# Mutating a nanobody against nucleoside 2-deoxyribosyltransferase

The target is nucleoside 2-deoxyribosyltransferase from Atopobiaceae.

Target sequence: MSETKPEDVFRGEQCFISGPVTGVENRNKPAFDAVKKWLLYEGAEVAYNPTEDINPDISWEEAMRTCIRVLAEYPFSVLVCLPGSLESSGSTLEQSIAEALDMKIVYLDQSAVDKLKAEVGV

Starting nanobody, numbered sequentially along the chain: QVQLQESGGGLVQAGGSLRLSCAASGNVSSIFFMGWYRQAPGKEREFVAAIFRKGTTGYADSVKGRFTISRDNAKNTVYLQMNSLKPEDTAVYYCASNYLKYWGQGTQVTVSS

A model of the two together, with the target as the first chain:
């Protein structure tokens, strides 16, 4: 699922980055890291990257509790979804919460994320 | 616990239409997400369409404009109207709920050229 995003959708916004982690090479961290940097460049006030907080050795349930706690405790306004988010149990839960909280949900294209990863490089 | 049952699959010629149904039972008040996924032989299961609790919908790019997801809350049933079907839509279609925890058993859709 993809949508055309408006200009300034991220300026001044408080963004939570959501996407698949389990079963993805390097826990999809390069994509999360690249999107965080890009969101901050676009003017986001906050860009939360859950892969920075989550120990790779914990269970899915423990990781999900952390993400839910953060999502509930901080007034995020935008959920930014990486490619594959609708195939991810964790991300679909976060999307359901975001809808319930009237957050804006933005889906990023694979090609856009691939370009961002290349631009932030190695 | 939630149980999901798909129906409405079948054989259809390219350009035709089908309507799939996903009936939910059990603790249906706990449902906050319903989605359609599909799996063709030799391929990974992929997202097709979803509807969230407040009625927000989303679609895979490959089906936008051809497929429509809808919901009847009184019947605890979600529908997938599939129009302008193509052979590449051939797959087993699965209904899923709440963070992909609950799945139906699937219904076969075969689109002949």
């Amino acid at each position: 699922m993809s949508e055309t995003k408006p200009e300034d959708v991220f300026r001044g916004e408080q963004c939570f980055i959501s996407g698949p982690v389990t079963g993805v090479e390097n826990r999809n961290k390069p994509a999360f890291d690249a999107v965080k940097k890009w969101l901050l460049y676009e003017g986001a006030e906050v860009a939360y990257n859950p892969t920075e907080d989550i120990n790779p050795d914990i269970s899915w349930e423990e990781a999900m509790r952390t993400c839910i706690r953060v999502l509930a405790e901080y007034p995020f306004s935008v959920l930014v979804c990486l490619p594959g988010s609708l195939e991810s149990s964790g991300s679909t839960l976060e999307q359901s919460i975001a809808e319930a909280l009237d957050m804006k949900i933005v889906y990023l294209d694979q090609s856009a994320v691939d370009k961002l990863k290349a631009e932030v490089g190695v | 616990q939630v149980q999901l049952q798909e129906s409405g699959g079948g054989l259809v010629q390219a350009g035709g239409s089908l309507r799939l149904s996903c009936a939910a039972s059990g603790n249906v008040s706990s449902i906050f997400f319903m989605g359609w996924y599909r799996q063709a032989p030799g391929k990974e299961r992929e997202f097709v369409a979803a509807i969230f609790r407040k009625g927000t919908t989303g679609y895979a790019d490959s089906v936008k404009g051809r497929f429509t997801i809808s919901r009847d809350n009184a019947k605890n049933t979600v529908y997938l109207q599939m129009n302008s079907l193509k052979p590449e839509d051939t797959a087993v279609y699965y209904c899923a709920s709440n963070y992909l925890k609950y799945w139906g058993q699937g219904t076969q859709v075969t689109v002949s050229s």

All structures and outcomes here come from computation, and none has been measured in an experiment.

## Trial 1: F52M

The starting nanobody is our first template. Its F52, in CDR2, lies against the target's helical residues Q95, S96 and E99. With methionine here, the binder is predicted to underperform the template by a wide margin.

No reliable bound structure emerges. Methionine is hydrophobic but flexible, and it may be unable to replace a broad, rigid ring. F52 stays.

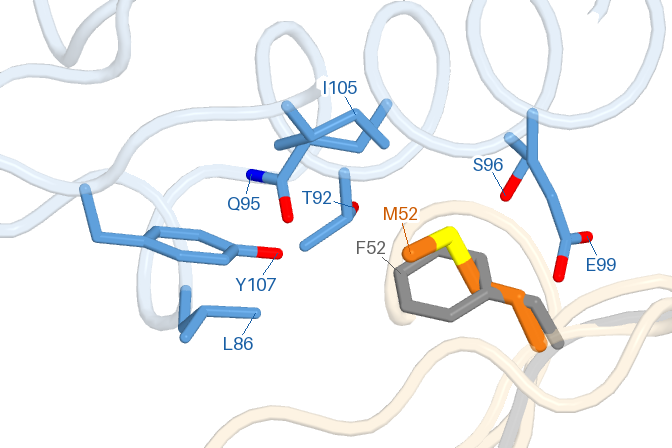
F52M, with the old side chain in gray, the new one in orange, and target residues including Q95, S96 and E99 in blue. The close-ups each come from a single predicted structure, whose polar contacts are dashed; only those that persist from model to model count as bonds in the text.

## Trial 2: F52L

Leucine now replaces the same ring over target Q95, S96 and E99. The F52L mutant should, by prediction, bind far less avidly than the template.

Again the binder cannot be placed with confidence. Two nonaromatic substitutes have fared poorly, suggesting that hydrophobic character alone is not enough here.

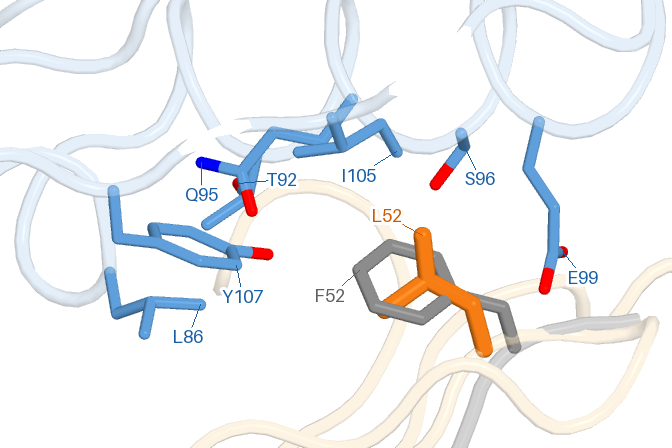
F52L beside target Q95, S96, E99 and their neighbors.

## Trial 3: F32N

In CDR1, F32 covers target L93 and S96, and we change it to asparagine. According to the prediction, F32N makes the binder worse than the template at holding the target.

N32 still meets S96 but loses L93. A short polar amide is probably a poor partner for that leucine, so we keep F32.

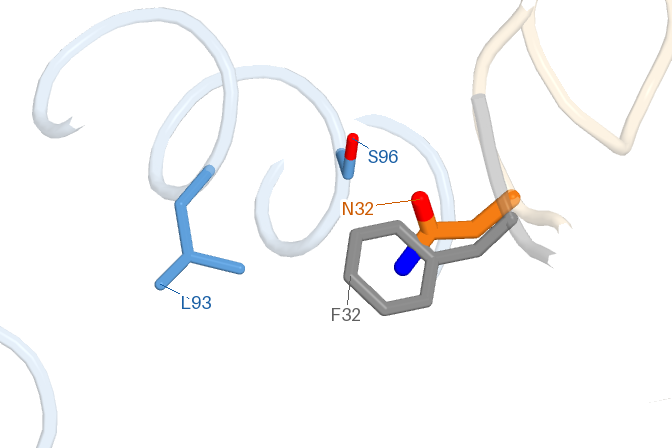
F32N with target L93 and S96.

## Trial 4: F33H and T56N

F33, in CDR1, rests on target T92. T56, in CDR2, lies against target E99 and hydrogen-bonds to it through both backbone and side chain. With F33H and T56N together, predicted affinity is sharply down from the template.

The modelled complex is too uncertain to read contacts from. Either mutation or both could be responsible, and neither is kept.

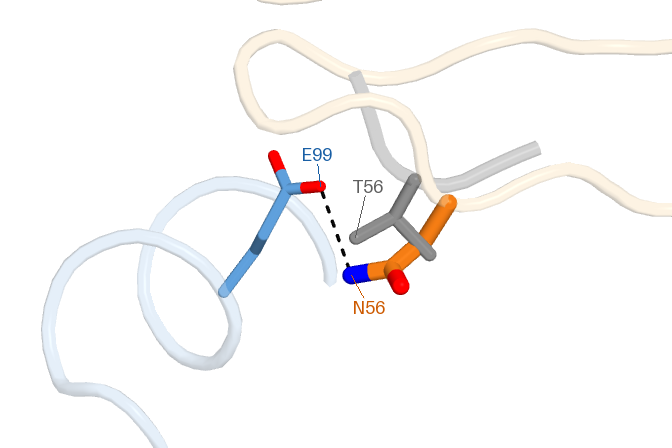
T56N next to target E99.

## Trial 5: F33L and Y99L

Two binder aromatics become leucine: F33, which touches target T92, and Y99 in CDR3, which touches target W60, S89 and L93. Frankly, the prediction for this double mutant looks like a long step backward from the template.

It yields no dependable binding arrangement. Losing two broad rings may leave too little surface against the target, though we cannot divide the cost between them.

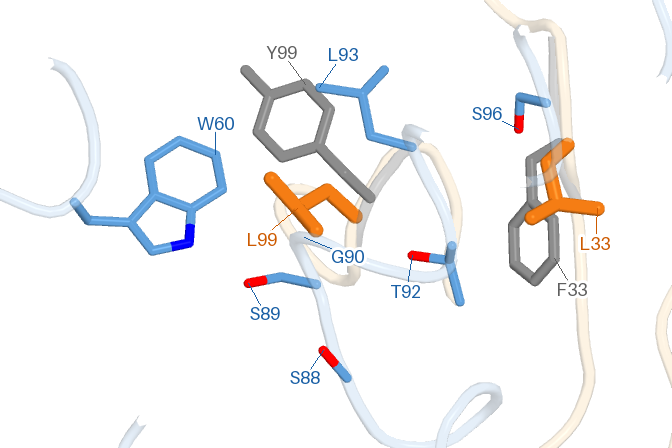
Y99L and F33L laid onto the earlier design's pose, near target W60, S89, T92 and L93.

## Trial 6: T56H

Binder T56, whose only steady partner is target E99, becomes histidine. The model says T56H likely makes a tighter binder than the template.

H56 keeps the backbone hydrogen bond and packing with E99, reaches the target's strand residues I105 and Y107, and hydrogen-bonds to Y107. Elsewhere, binder Y37 gains contact with target E87 and binder F52 with target L86, while binder K54 loses its packing and hydrogen bond with target A100. The larger, polar ring plausibly helps by bridging helix and strand. This mutant becomes the template.

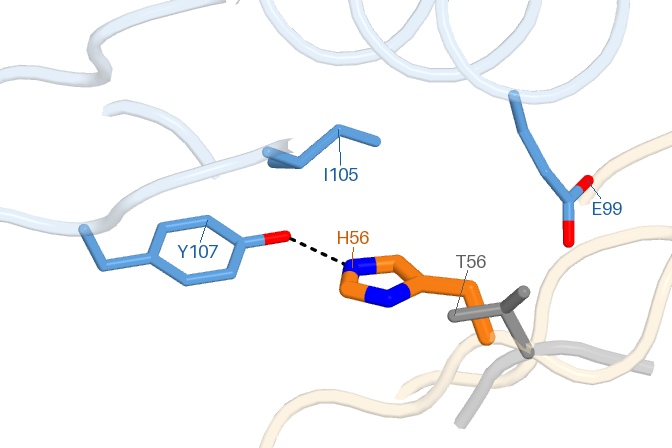
T56H among target E99, I105 and Y107.

## Trial 7: L100F

L100, in CDR3, nestles against target E87, S88 and S89. Assessed with phenylalanine in its place, the binder is expected to underperform the template.

F100 touches the same three residues, but neighboring binder Y99 loses target W60. The bulkier ring may nudge CDR3 out of position, so leucine stays.

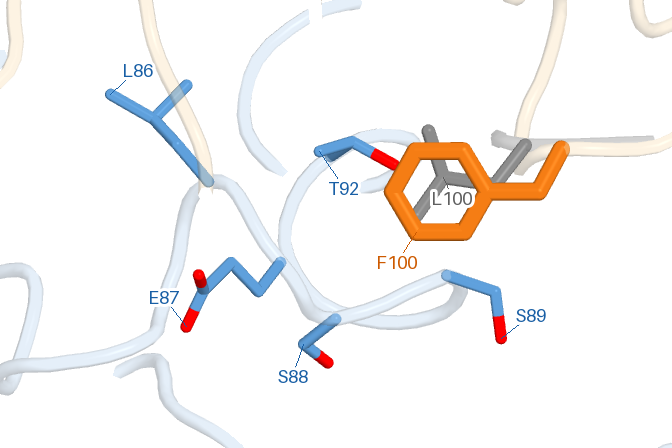
L100F against target E87, S88 and S89.

## Trial 8: F33H

This time histidine replaces binder F33, the ring on target T92, with no accompanying mutation. The F33H mutant is expected to bind much less avidly than the template.

H33 only grazes target T92 and S96, and a new backbone hydrogen bond from binder Y99 to target S89 does not compensate. The position seems to need a larger, less polar ring. F33H may therefore also account for much of the loss in trial 4.

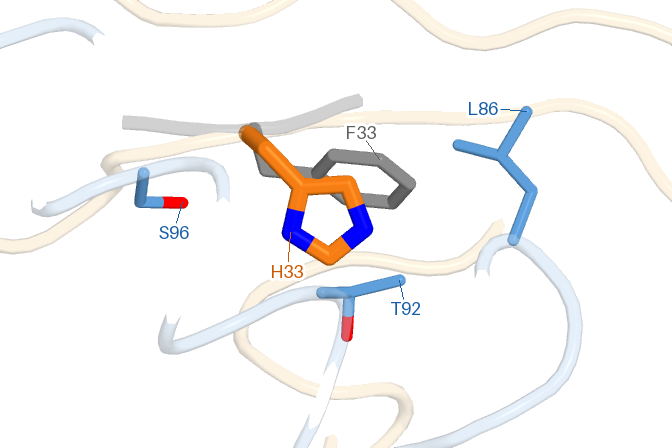
F33H near target L86, T92 and S96.

## Trial 9: Y99Q

Binder Y99 spans target W60, S89 and L93, and here becomes glutamine. According to the prediction, Y99Q leaves the binder with a weaker hold than the template has.

Q99 retains S89 and L93 but no longer meets W60. The likely cost is the lost packing between the tyrosine ring and the tryptophan. Y99 stays.

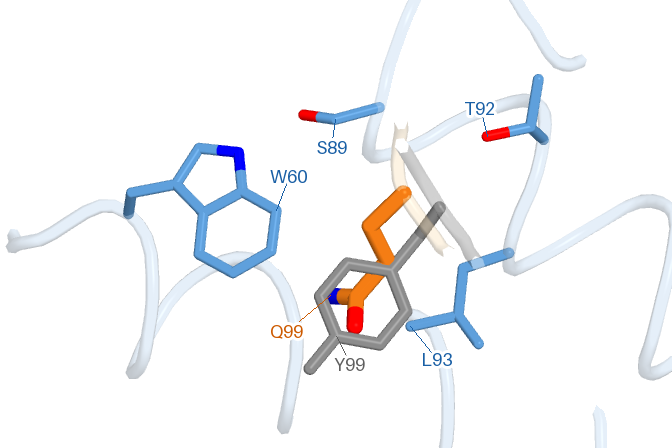
Y99Q with target W60, S89, T92 and L93.

## Trial 10: R53K and T57I

Both mutations fall in CDR2. R53 hydrogen-bonds through its backbone to target E99, while T57 has no lasting contact with the target. With R53K and T57I, predicted affinity is up relative to the template.

K53 makes the same backbone bond and I57 still has no steady partner, so the contacts do not explain the gain. We cannot credit either mutation alone, and both enter the template.

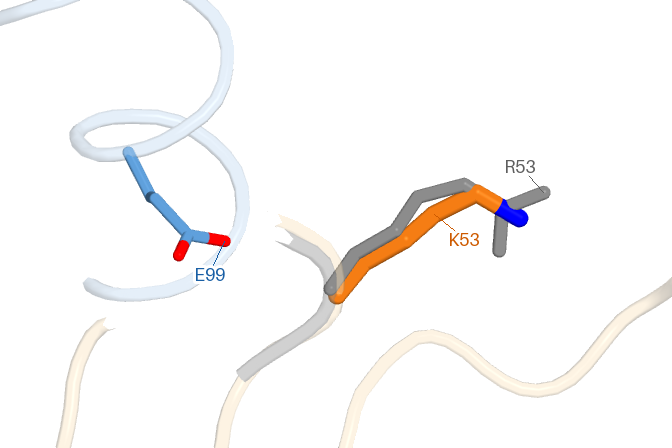
R53K beside target E99.

## Trial 11: G58V

G58, in CDR2, just brushes target L86, and we replace it with valine. In the model, the G58V mutant looks like an improvement on the template.

V58 settles against target Y107, while binder F52 gives up its contact with L86. A small hydrophobic side chain probably fills space beside the tyrosine that glycine leaves empty. V58 is carried forward.

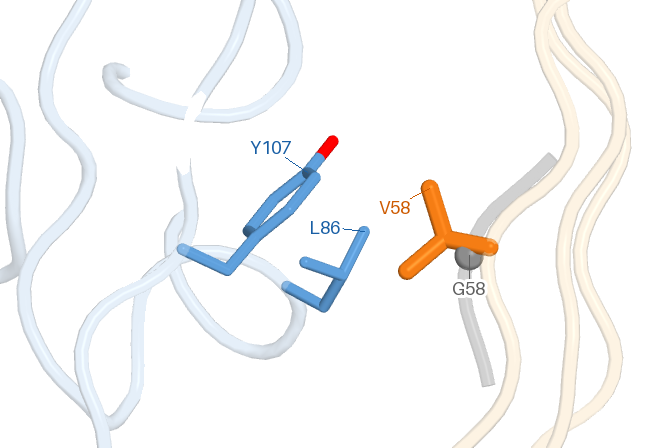
G58V with target L86 and Y107.

## Trial 12: F32Q and L100N

Two hydrophobic binder residues become amides: F32, on target L93 and S96, and L100, on target E87, S88 and S89. The pair likely makes a far looser binder than the template, as computed.

Q32 hardly reaches S96, N100 only skims target L86 through S89 and T92, and binder Y99 loses target W60. Packing appears to weaken at both sites, but their shares of the loss are unknown. Neither mutation is kept.

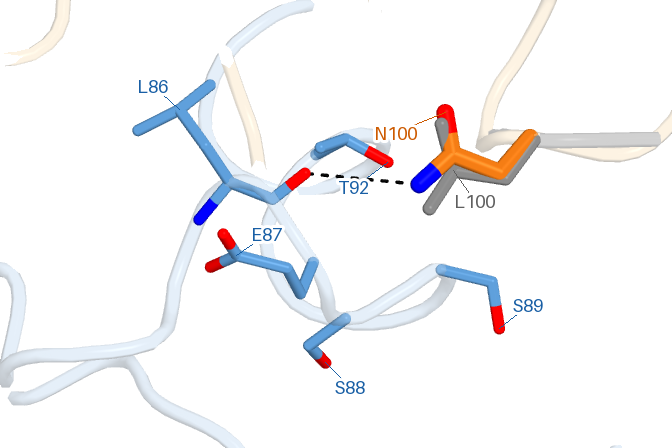
L100N near target L86, E87, S88, S89 and T92.

## Trial 13: V58Y

Binder V58, which leans on target Y107, is enlarged to tyrosine. On assessment, the V58Y binder is predicted to underperform the template.

Y58 touches both Y107 and target L86, so the contacts alone do not explain the decline. With valine ahead of both glycine and tyrosine, the site may suit a side chain of modest size. V58 stays.

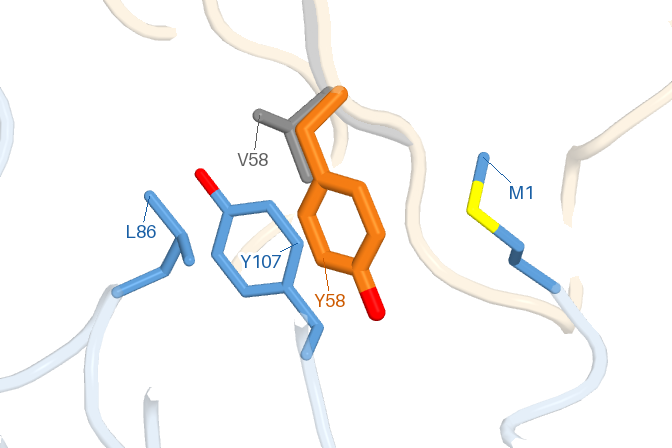
V58Y among target M1, L86 and Y107.

## Trial 14: F52T

In the current template, F52 lies on target Q95 and S96. We substitute threonine. The F52T mutant should bind far less avidly than the template, the model indicates.

No trustworthy pose is found. A small polar residue fails here as methionine and leucine do, which supports the idea that phenylalanine's size and flat shape matter.

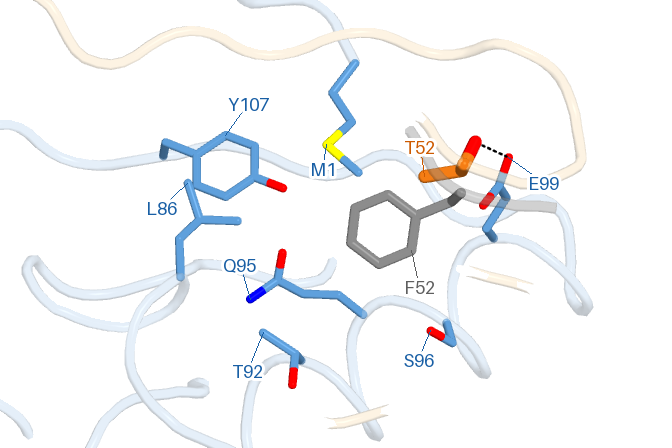
F52T with target Q95, S96 and surrounding residues.

## Trial 15: K54R and L100G

K54, in CDR2, lies against target E99, bonds to it through the backbone and forms a salt bridge with target D102. Binder L100 covers target E87, S88 and S89. According to the prediction, K54R with L100G holds the target much worse than the template does.

R54 keeps the E99 contacts but, despite its positive charge, loses the salt bridge. G100 makes no stable contact. Binder K53 also loses its bond to E99, and binder Y99 loses target W60. Either mutation could contribute, and both are dropped.

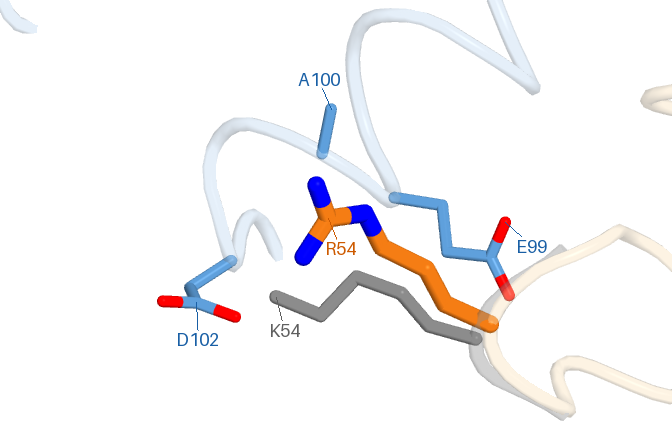
K54R beside target E99, A100 and D102.

## Trial 16: F32M

Methionine replaces binder F32 over target L93 and S96. Against the template, the predicted result looks like a wash.

M32 preserves both contacts. Since asparagine does worse here, the position seems to need hydrophobic reach, with or without a ring. With no gain, the template keeps F32.

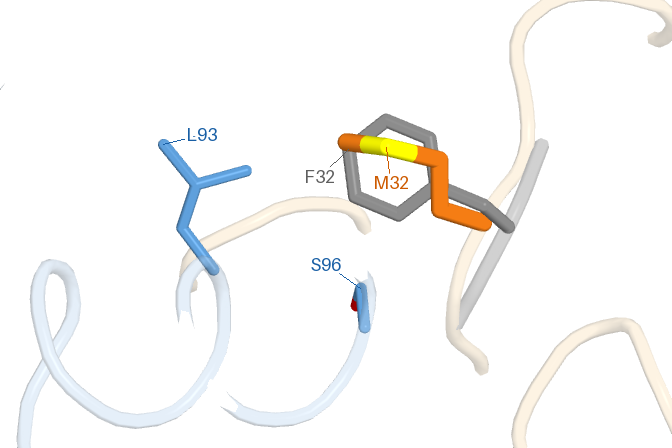
F32M against target L93 and S96.

## Trial 17: L100T

Binder L100, seated on target E87, S88 and S89, becomes threonine. By the computation, L100T likely makes a much looser binder than the template.

The binder's placement becomes uncertain, leaving no contacts to interpret. Threonine is shorter and more polar than leucine, and the larger phenylalanine also falls short, so leucine's size and shape probably fit this spot.

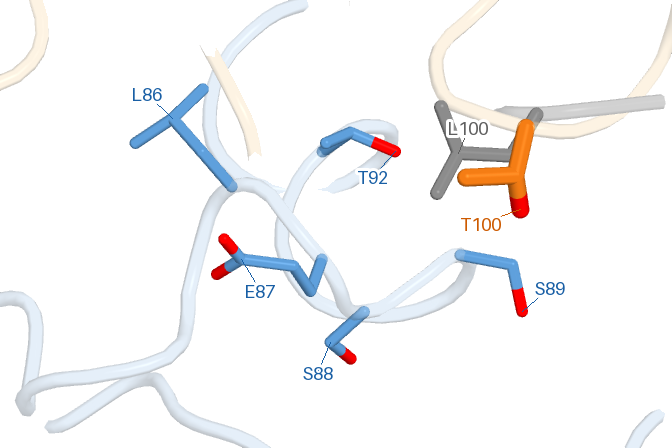
L100T laid onto the earlier design's pose, near target E87, S88 and S89.

## The resulting design

The best design carries R53K, T56H, T57I and G58V, all in CDR2. It is predicted to bind far better than the starting nanobody, and its interface is modelled with confidence.

Final sequence: QVQLQESGGGLVQAGGSLRLSCAASGNVSSIFFMGWYRQAPGKEREFVAAIFKKGHIVYADSVKGRFTISRDNAKNTVYLQMNSLKPEDTAVYYCASNYLKYWGQGTQVTVSS

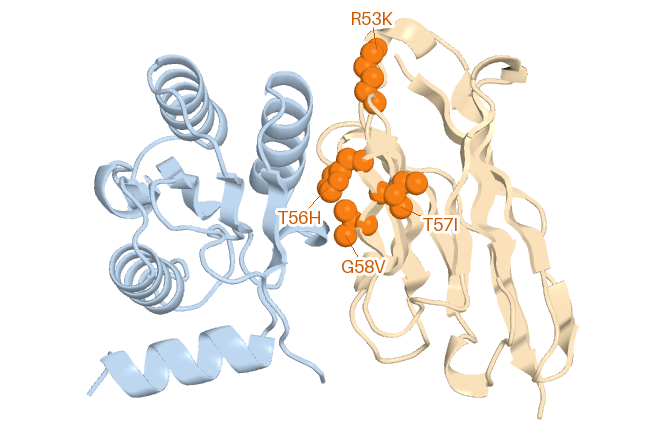
The whole final complex, with the target in pale blue, the binder in pale orange and the side chains that differ from the start as orange spheres.

## What this target wants from a binder

The predictions favor well-fitted hydrophobic side chains along the target's largely helical surface from L86 to E99. On the binder, that means phenylalanine at 33 against T92, phenylalanine at 52 against Q95 and S96, and either phenylalanine or methionine at 32 against L93. In CDR3, they favor tyrosine at 99 to reach target W60, and leucine at 100 over target E87 to S89. Framework residues Y37 and F47 add packing and hydrogen bonds at target L86 and E87, though no trial varies them.

In CDR2, the modelled backbone of residues 53 to 56 hydrogen-bonds to target E99, and K54 pairs with target D102. The gains traceable to single mutations extend the interface onto the target's strand: histidine at 56 reaches I105 and Y107, and valine at 58 meets Y107. Binder K53 and I57 are favored as a pair, for reasons the contacts do not reveal.

The predictions argue against giving up the ring at binder position 52 or 99, putting small or polar residues at 32, 33 or 100, and adding aromatic bulk at 58 or 100.